A tyrosine at the very end of the chain shown offers an exposed aromatic ring to a binder of this target, an archaeal ParE toxin from the parDE type II toxin-antitoxin system. Every structure and binding effect described here is computed, and none is measured.

Target: MYGLERYPACDRSIKRKCRKNREMQDALEAKITEILQNPHAFKPLRAPLEGLRRVHVLKSFVLVYKINEARNVVELVNFLHHDEAY

Starting minibinder: MKLSMSDNWKIALKKKIKKLFKKYGGSDDLLKEIISVIDNTPSNNVVAIMKKIIKLFEKEPGVNAKLYDKVMTLLSAMMVALIEKQEDDDDQ

Co-folded model of the target and the binder:
């Protein structure tokens, strides 16, 4: 079973997006559980995001993570709303 | 030797960071270090670029908090744009 770590930027984004939002919190926790059970199941990204994977949370959010095989850890990289594109 | 797509996002990122530094009064030395990180980090490793930029801001005494926030927001927006572009291409 993989451990879980969060990058500081991801941790801040999760706190902001889940604040006063039980639906988001529940959806995100369910997705993190799915990732930990089978980290390789979700779509890998290509360059320039090689090594990252993403999973959708609700309709408009994306959780980005990577797998650190050497440490047996899933690293949550960022949690993003699709409207944050520049 | 034709890596035009990976080079395009780096070019756009550098251009936008330069504008933020001009607008919010960022240090020329810090800007040069950030540009060097973008140029010298492999194109397939956006996370490494983000981490290195964060460390450069942490080393800078008296860093402009507004500038830091805007750069981090820009990096997140870039990541979203790159992800959505790959999803659009896959849907075709």
């Amino acid at each position: 079973m993989y451990g879980l770590e969060r990058y500081p930027a991801c941790d801040r984004s999760i706190k902001r997006k889940c604040r006063k939002n039980r639906e988001m919190q529940d959806a995100l926790e369910a997705k993190i559980t799915e990732i930990l059970q089978n980290p390789h199941a979700f779509k890998p990204l290509r360059a320039p995001l090689e090594g990252l994977r993403r999973v959708h949370v609700l309709k408009s959010f994306v959780l980005v993570y990577k797998i650190n095989e050497a440490r047996n850890v899933v690293e949550l990289v960022n949690f993003l709303h699709h409207d944050e594109a520049y | 030797m034709k890596l035009s797509m990976s080079d395009n996002w780096k070019i756009a990122l550098k251009k936008k960071i330069k504008k933020l530094f001009k607008k919010y009064g960022g240090s020329d030395d810090l800007l040069k270090e950030i540009i060097s990180v973008i140029d010298n980090t492999p194109s397939n490793n956006v996370v490494a670029i983000m981490k290195k930029i964060i460390k450069l801001f942490e080393k800078e005494p008296g860093v402009n908090a507004k500038l830091y926030d805007k750069v981090m927001t820009l990096l997140s927006a870039m990541m979203v744009a790159l992800i959505e572009k790959q999803e659009d291409d896959d849907d075709q």

That tyrosine is Y86. The site also includes a loop running through the target's P48 and L49, and strands bearing its V64 and L80. The binder meets them mainly with its fourth helix. Each mutant carries swaps in the binder and is compared with the parent, the best design so far.

## Mutant 1

What follows from V to Y at position 80, L to Y at 82 and D to A at 90?

Prediction: The mutant ranks far worse and has no reliable pose. In the parent, V80 rests against target L80, H82, E84 and A85, L82 covers target P48 and L49, and D90 pairs with target K43 and R46. Crowding by the tyrosines or loss of the salt bridges could be responsible.

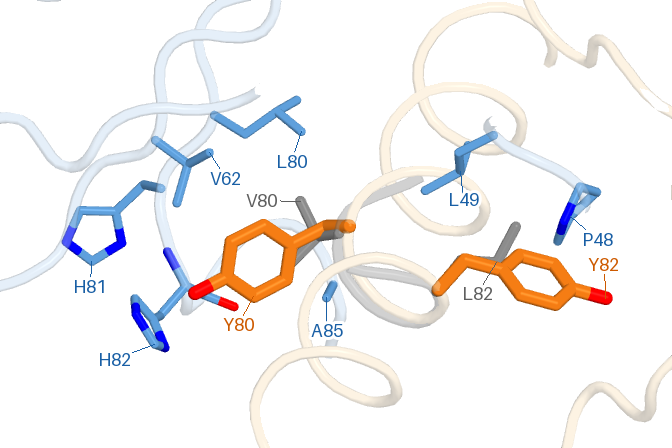
V to Y at 80 and L to Y at 82 near target P48, L49 and H82, with old side chains gray, new ones orange and target residues blue. Throughout, dashed lines are the polar contacts of just the one model drawn; only those that persist from model to model count as bonds in the text.

## Mutant 2

How do A to V at position 12 and Q to E at 86 fare?

Prediction: Binding is less likely, by the model, and the pose is uncertain. A12 only grazes target Y86, while Q86 hydrogen bonds to the backbone of target R46 and A47. Glutamate cannot donate hydrogen bonds as glutamine does, which may matter, though neither swap is isolated.

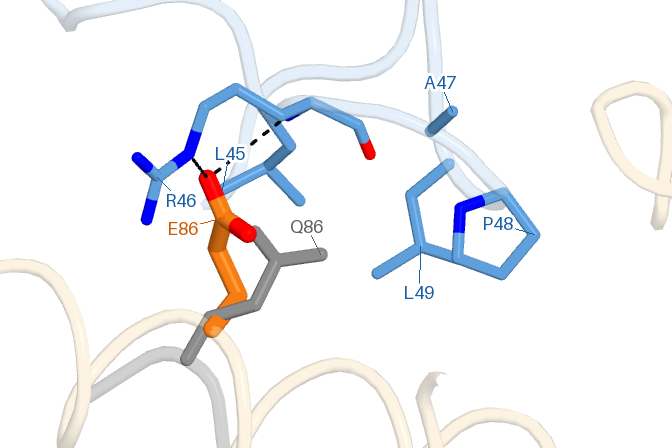
Q to E at 86 beside target R46 and A47.

## Mutant 3

What about V to N at position 46 with E to I at 87?

Prediction: The pair ranks worse, with no dependable pose. V46 lies against target P48 and L49, and E87 forms a salt bridge with target R54 and a hydrogen bond with H56. Each swap plausibly mismatches its surroundings, one by adding polarity and the other by removing charge.

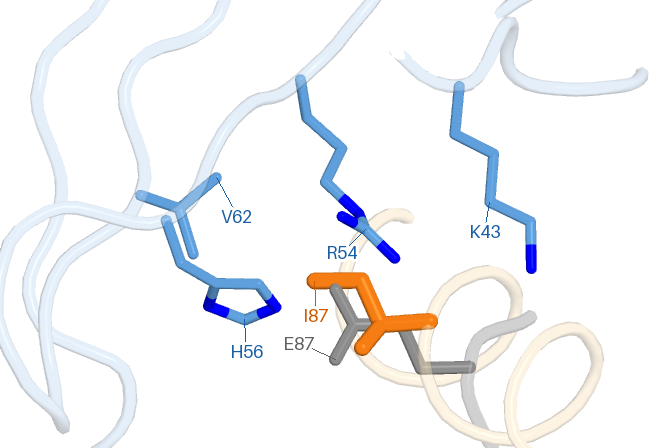
E to I at 87, laid onto the parent's pose, near target R54 and H56.

## Mutant 4

What comes of S to D at position 76, I to K at 83 and E to Q at 84?

Prediction: This mutant is much less likely to bind, by the model, and its placement is unresolved. S76 and E84 hydrogen bond to target N78 and H82, respectively, and I83 touches target L45. A lysine beside that leucine is one possible cause.

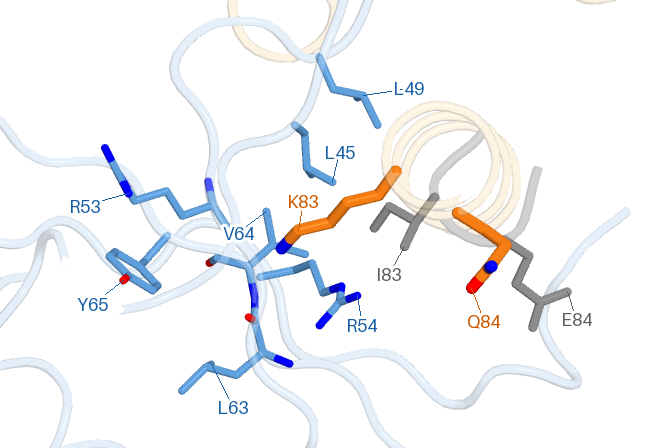
I to K at 83 and E to Q at 84, laid onto the parent's pose, near target L45 and R54.

## Mutant 5

And S to G at position 76 with V to P at 80?

Prediction: The ranking is far worse, and no trustworthy pose emerges. Glycine lacks the hydroxyl that reaches target N78, and proline replaces the valine beside target L80 and H82. Both tend to destabilize helices, so the fourth helix may suffer.

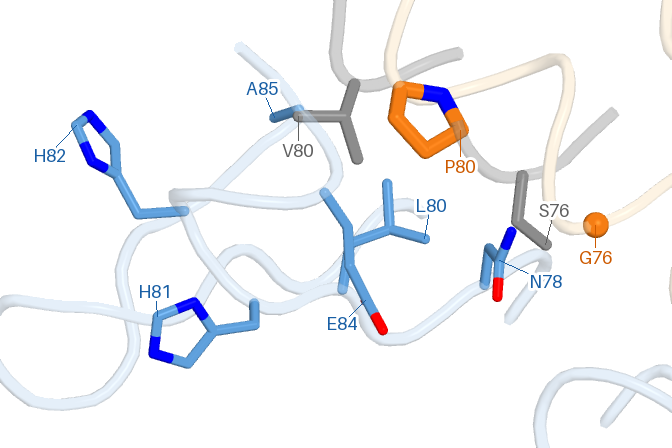
V to P at 80 and S to G at 76 near target N78, L80 and H82.

## Mutant 6

What does L to F at position 74 do?

Prediction: The rank is about the same. L74 only brushes target Y86, and the phenylalanine finds no lasting partner. Binder A77 also loses Y86, apparently at little cost.

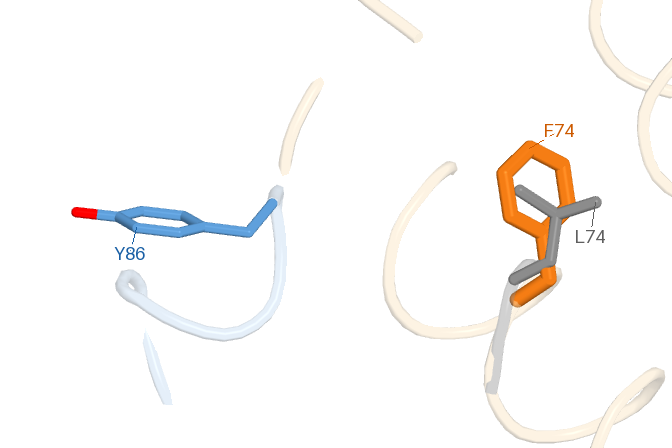
L to F at 74 near target Y86.

## Mutant 7

How does K to I at position 16 compare?

Prediction: Binding is about as likely as before, by the model. K16 leans on target Y86, whereas isoleucine makes no consistent contact, and binder A77 leaves target A85 and Y86. These contacts seem dispensable.

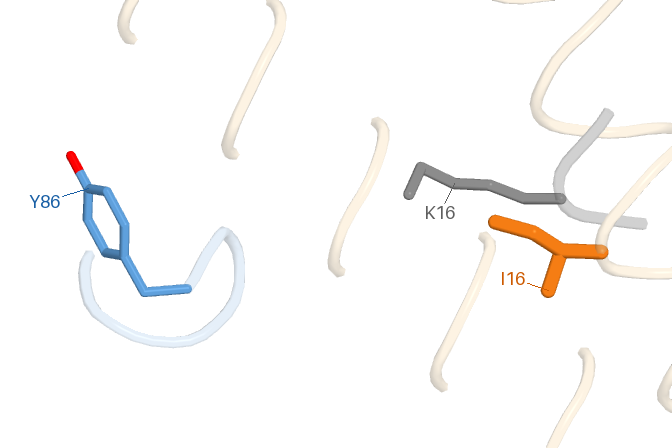
K to I at 16 near target Y86.

## Mutant 8

What happens with V to K at position 47, L to P at 74 and M to N at 78?

Prediction: The mutant ranks far worse, without a credible pose. V47 sits against target Y7 and L52, and M78 against target Y86. A charge on a nonpolar patch and a proline within a helix are both plausible causes.

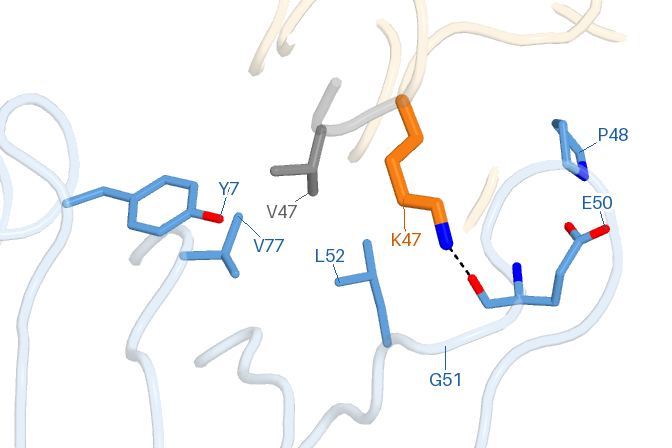
V to K at 47 near target Y7 and L52.

## Mutant 9

What is the effect of L to R at position 82?

Prediction: By the model, binding becomes much less likely, and the pose is uncertain. Leucine covers target P48 and L49, whose side chains offer nothing to balance arginine's charge. This lone swap suggests that the position needs a nonpolar residue.

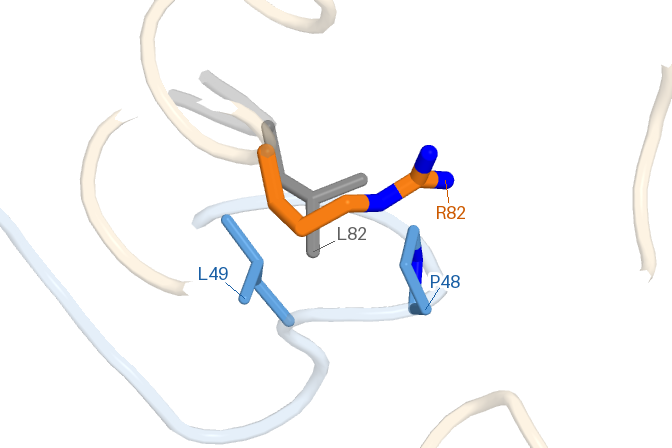
L to R at 82 beside target P48 and L49.

## Mutant 10

Where do K to V at position 51, M to L at 72 and V to L at 80 lead?

Prediction: The mutant ranks better and becomes the parent. V51 keeps the contact with target Y7, L72 reaches target R12 where methionine had no stable partner, and binder L80 retains the valine's neighbours. Binder M50, M79 and I83 gain target Y7, V77 and L49, respectively, though E84 fits less closely against target H82. Broader nonpolar contact may explain the gain, but no single swap can be credited.

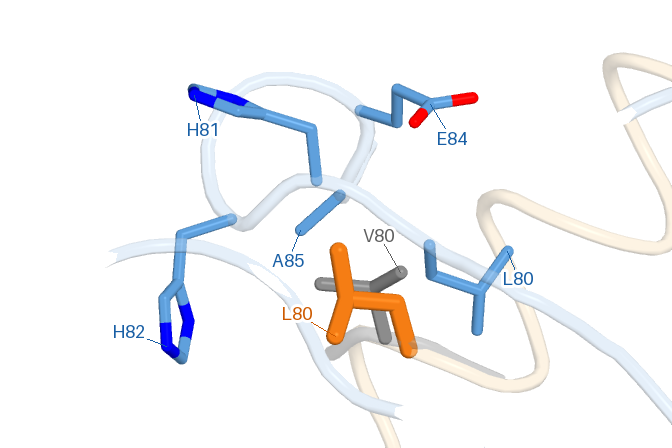
V to L at 80 beside target L80, H82, E84 and A85.

## Mutant 11

What about A to G at position 12 with L to F at 74?

Prediction: The ranking hardly moves. Neither new residue holds target Y86, which L74 contacts in this parent. Binder K16 and M78 lose it too, and M50 loses target Y7. The tyrosine contacts again appear to count for little.

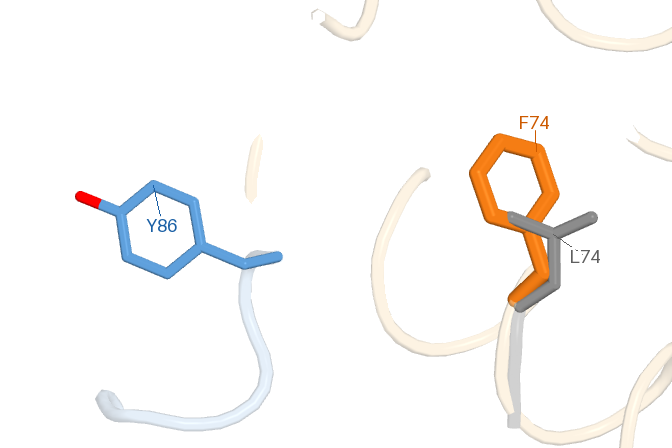
L to F at 74 near target Y86.

## Mutant 12

How do W to F at position 9, M to Y at 78 and L to I at 80 fare?

Prediction: They leave the rank about level. F9 gives up target P48 and Y78 gives up target Y86, while I80 adds target V62. Binder E87 gains a hydrogen bond to target H56, but contacts with target L49 and Y7 thin out. Gains and losses may cancel.

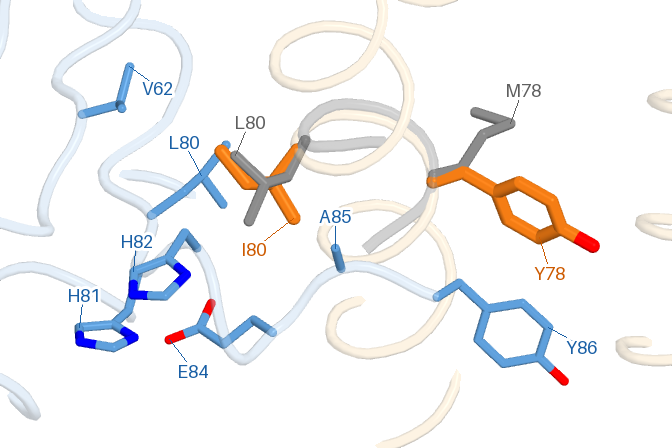
L to I at 80 and M to Y at 78 near target V62, L80 and Y86.

## Mutant 13

What follows from L to V at position 82 and I to T at 83?

Prediction: This pair ranks worse. V82 still touches target P48 and L49, and T83 keeps target R54 while trading L49 for L45. Some contacts with target Y7 and Y86 also disappear. The smaller side chains probably fill the interface less well, and both are less favorable in a helix than leucine.

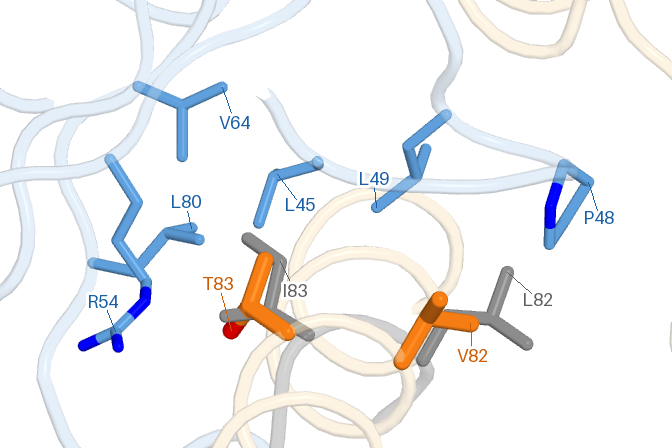
I to T at 83 and L to V at 82 near target L45, P48, L49 and R54.

## Mutant 14

What does A to L at position 77 do?

Prediction: The mutant is less likely to bind, by the model. Alanine nestles against target A85 and Y86, whereas leucine meets target E84, and binder K16, L74 and M78 all lose Y86. Since losing Y86 contacts is tolerated elsewhere, the cost may come from extra bulk displacing the target's tail.

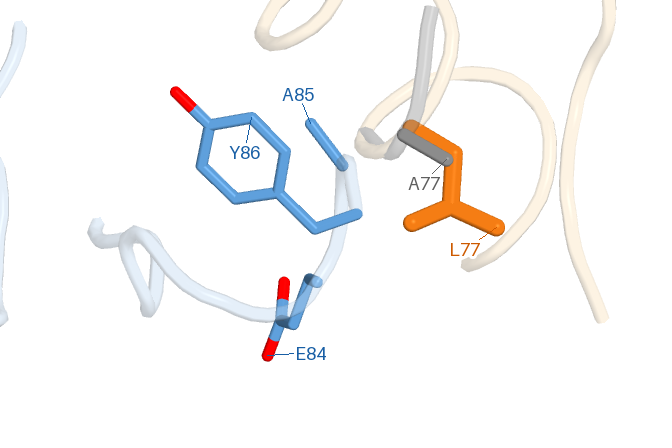
A to L at 77 beside target E84, A85 and Y86.

## Mutant 15

And A to G at position 12 on its own?

Prediction: The rank is essentially unchanged. Glycine loses only the alanine's faint touch on target Y86, which seems to contribute little.

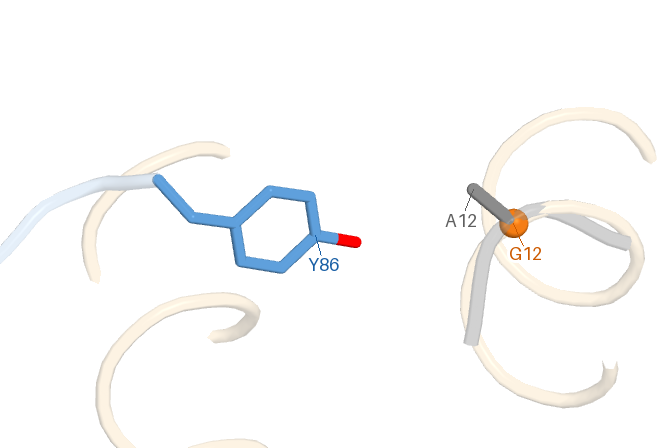
A to G at 12 near target Y86.

## Mutant 16

What comes of V to L at position 47 and E to K at 84?

Prediction: Binding is more likely, by the model, and this mutant becomes the parent. L47 keeps target Y7 and L52 and extends to V77, although binder M50 loses Y7. K84 hydrogen bonds to target H82 as glutamate did, and adds a bond to its backbone. Either swap, or both, could supply the gain.

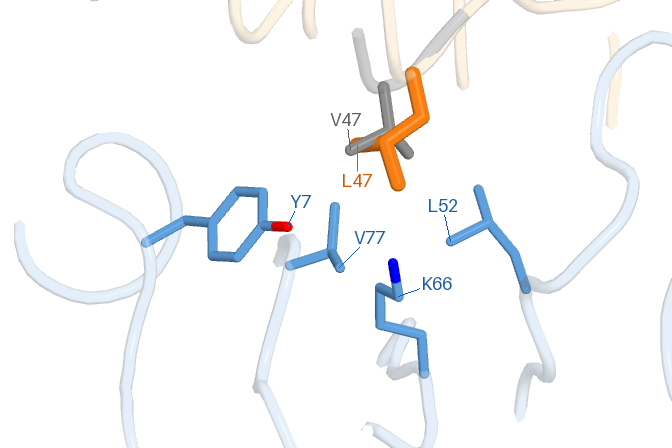
V to L at 47 among target Y7, L52 and V77.

## Mutant 17

How does L to M at position 80 compare?

Prediction: It ranks better and is carried forward. Methionine keeps target L80, H82, E84 and A85 and adds V62 and H81. Binder A81 gains target A85, while I83 loses target L49 and E87 sits less snugly against target R54. The long, flexible side chain probably follows this surface better than the branched ones.

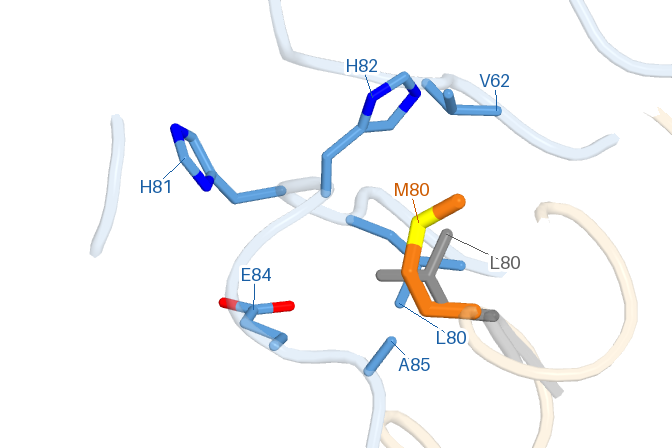
L to M at 80 among target V62, L80, H81 and H82.

## Mutant 18

What happens with M to Q at position 50?

Prediction: The mutant ranks about even with its parent. Methionine skims target N78, and glutamine only skims target A9, V77 and N78. Such a marginal position apparently accepts either polarity.

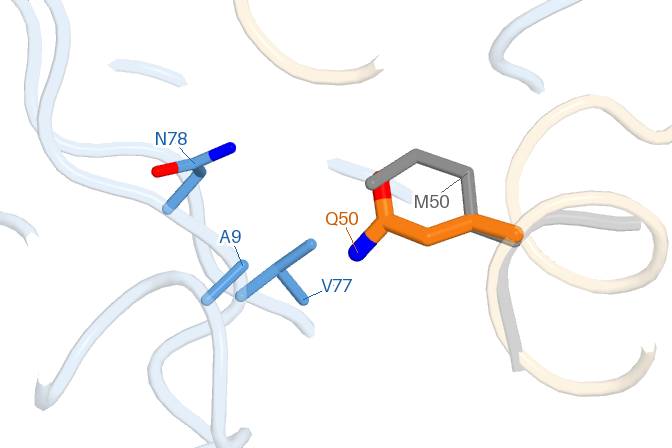
M to Q at 50 near target A9, V77 and N78.

## Mutant 19

What is the effect of M to N at position 79?

Prediction: The model makes binding less likely. M79 spans target L49, V64, V77 and L80, but asparagine retains only L80. A short polar side chain probably leaves this hydrophobic patch unfilled.

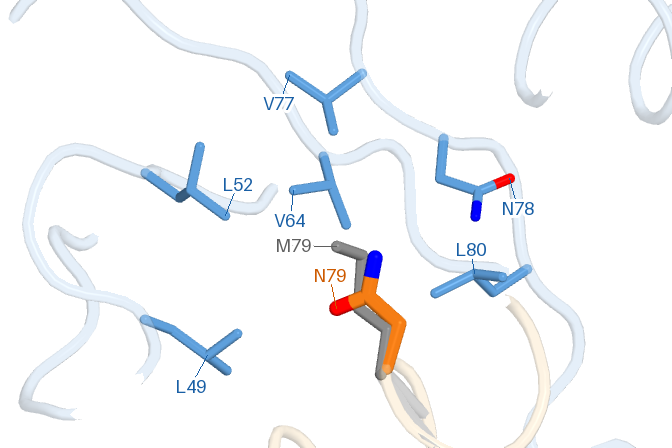
M to N at 79 near target L49, V64, V77 and L80.

## What the target wants

Mutant 17 is the best design overall, ranking far better than the start with a confidently predicted interface. It carries V to L at 47, K to V at 51, M to L at 72, V to M at 80 and E to K at 84.

Final design: MKLSMSDNWKIALKKKIKKLFKKYGGSDDLLKEIISVIDNTPSNNVLAIMVKIIKLFEKEPGVNAKLYDKVLTLLSAMMMALIKKQEDDDDQ

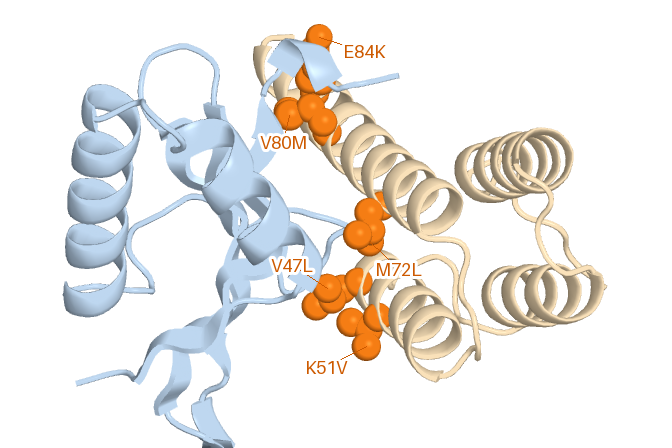
The final complex, with the target pale blue, the binder pale orange and side chains that differ from the start as orange spheres.

The predictions favor a nonpolar core on the binder's fourth helix: M79 across the target's L49, V64, V77 and L80, M80 reaching target V62 and H81, and L82 over target P48 and L49. These have the clearest support, from single swaps. Binder I83 and, on the third helix, V46, L47 and V51 extend the nonpolar surface, though they are tested only in combination.

Around this core, the modelled complex pairs binder D69, E87 and D90 with target R12, R16, R54, K43 and R46, while binder S76 and Q86 hydrogen bond to target N78 and the loop backbone. Their individual worth is unresolved. Binder positions 12, 16, 50 and 74 tolerate some change, and the prominent target Y86 seems to need little direct contact.

The predictions favor keeping position 77 small and avoiding a short polar residue at 79 or a positive charge at 82. With less certainty, they also argue against tyrosines at 80 and 82 and prolines in the fourth helix.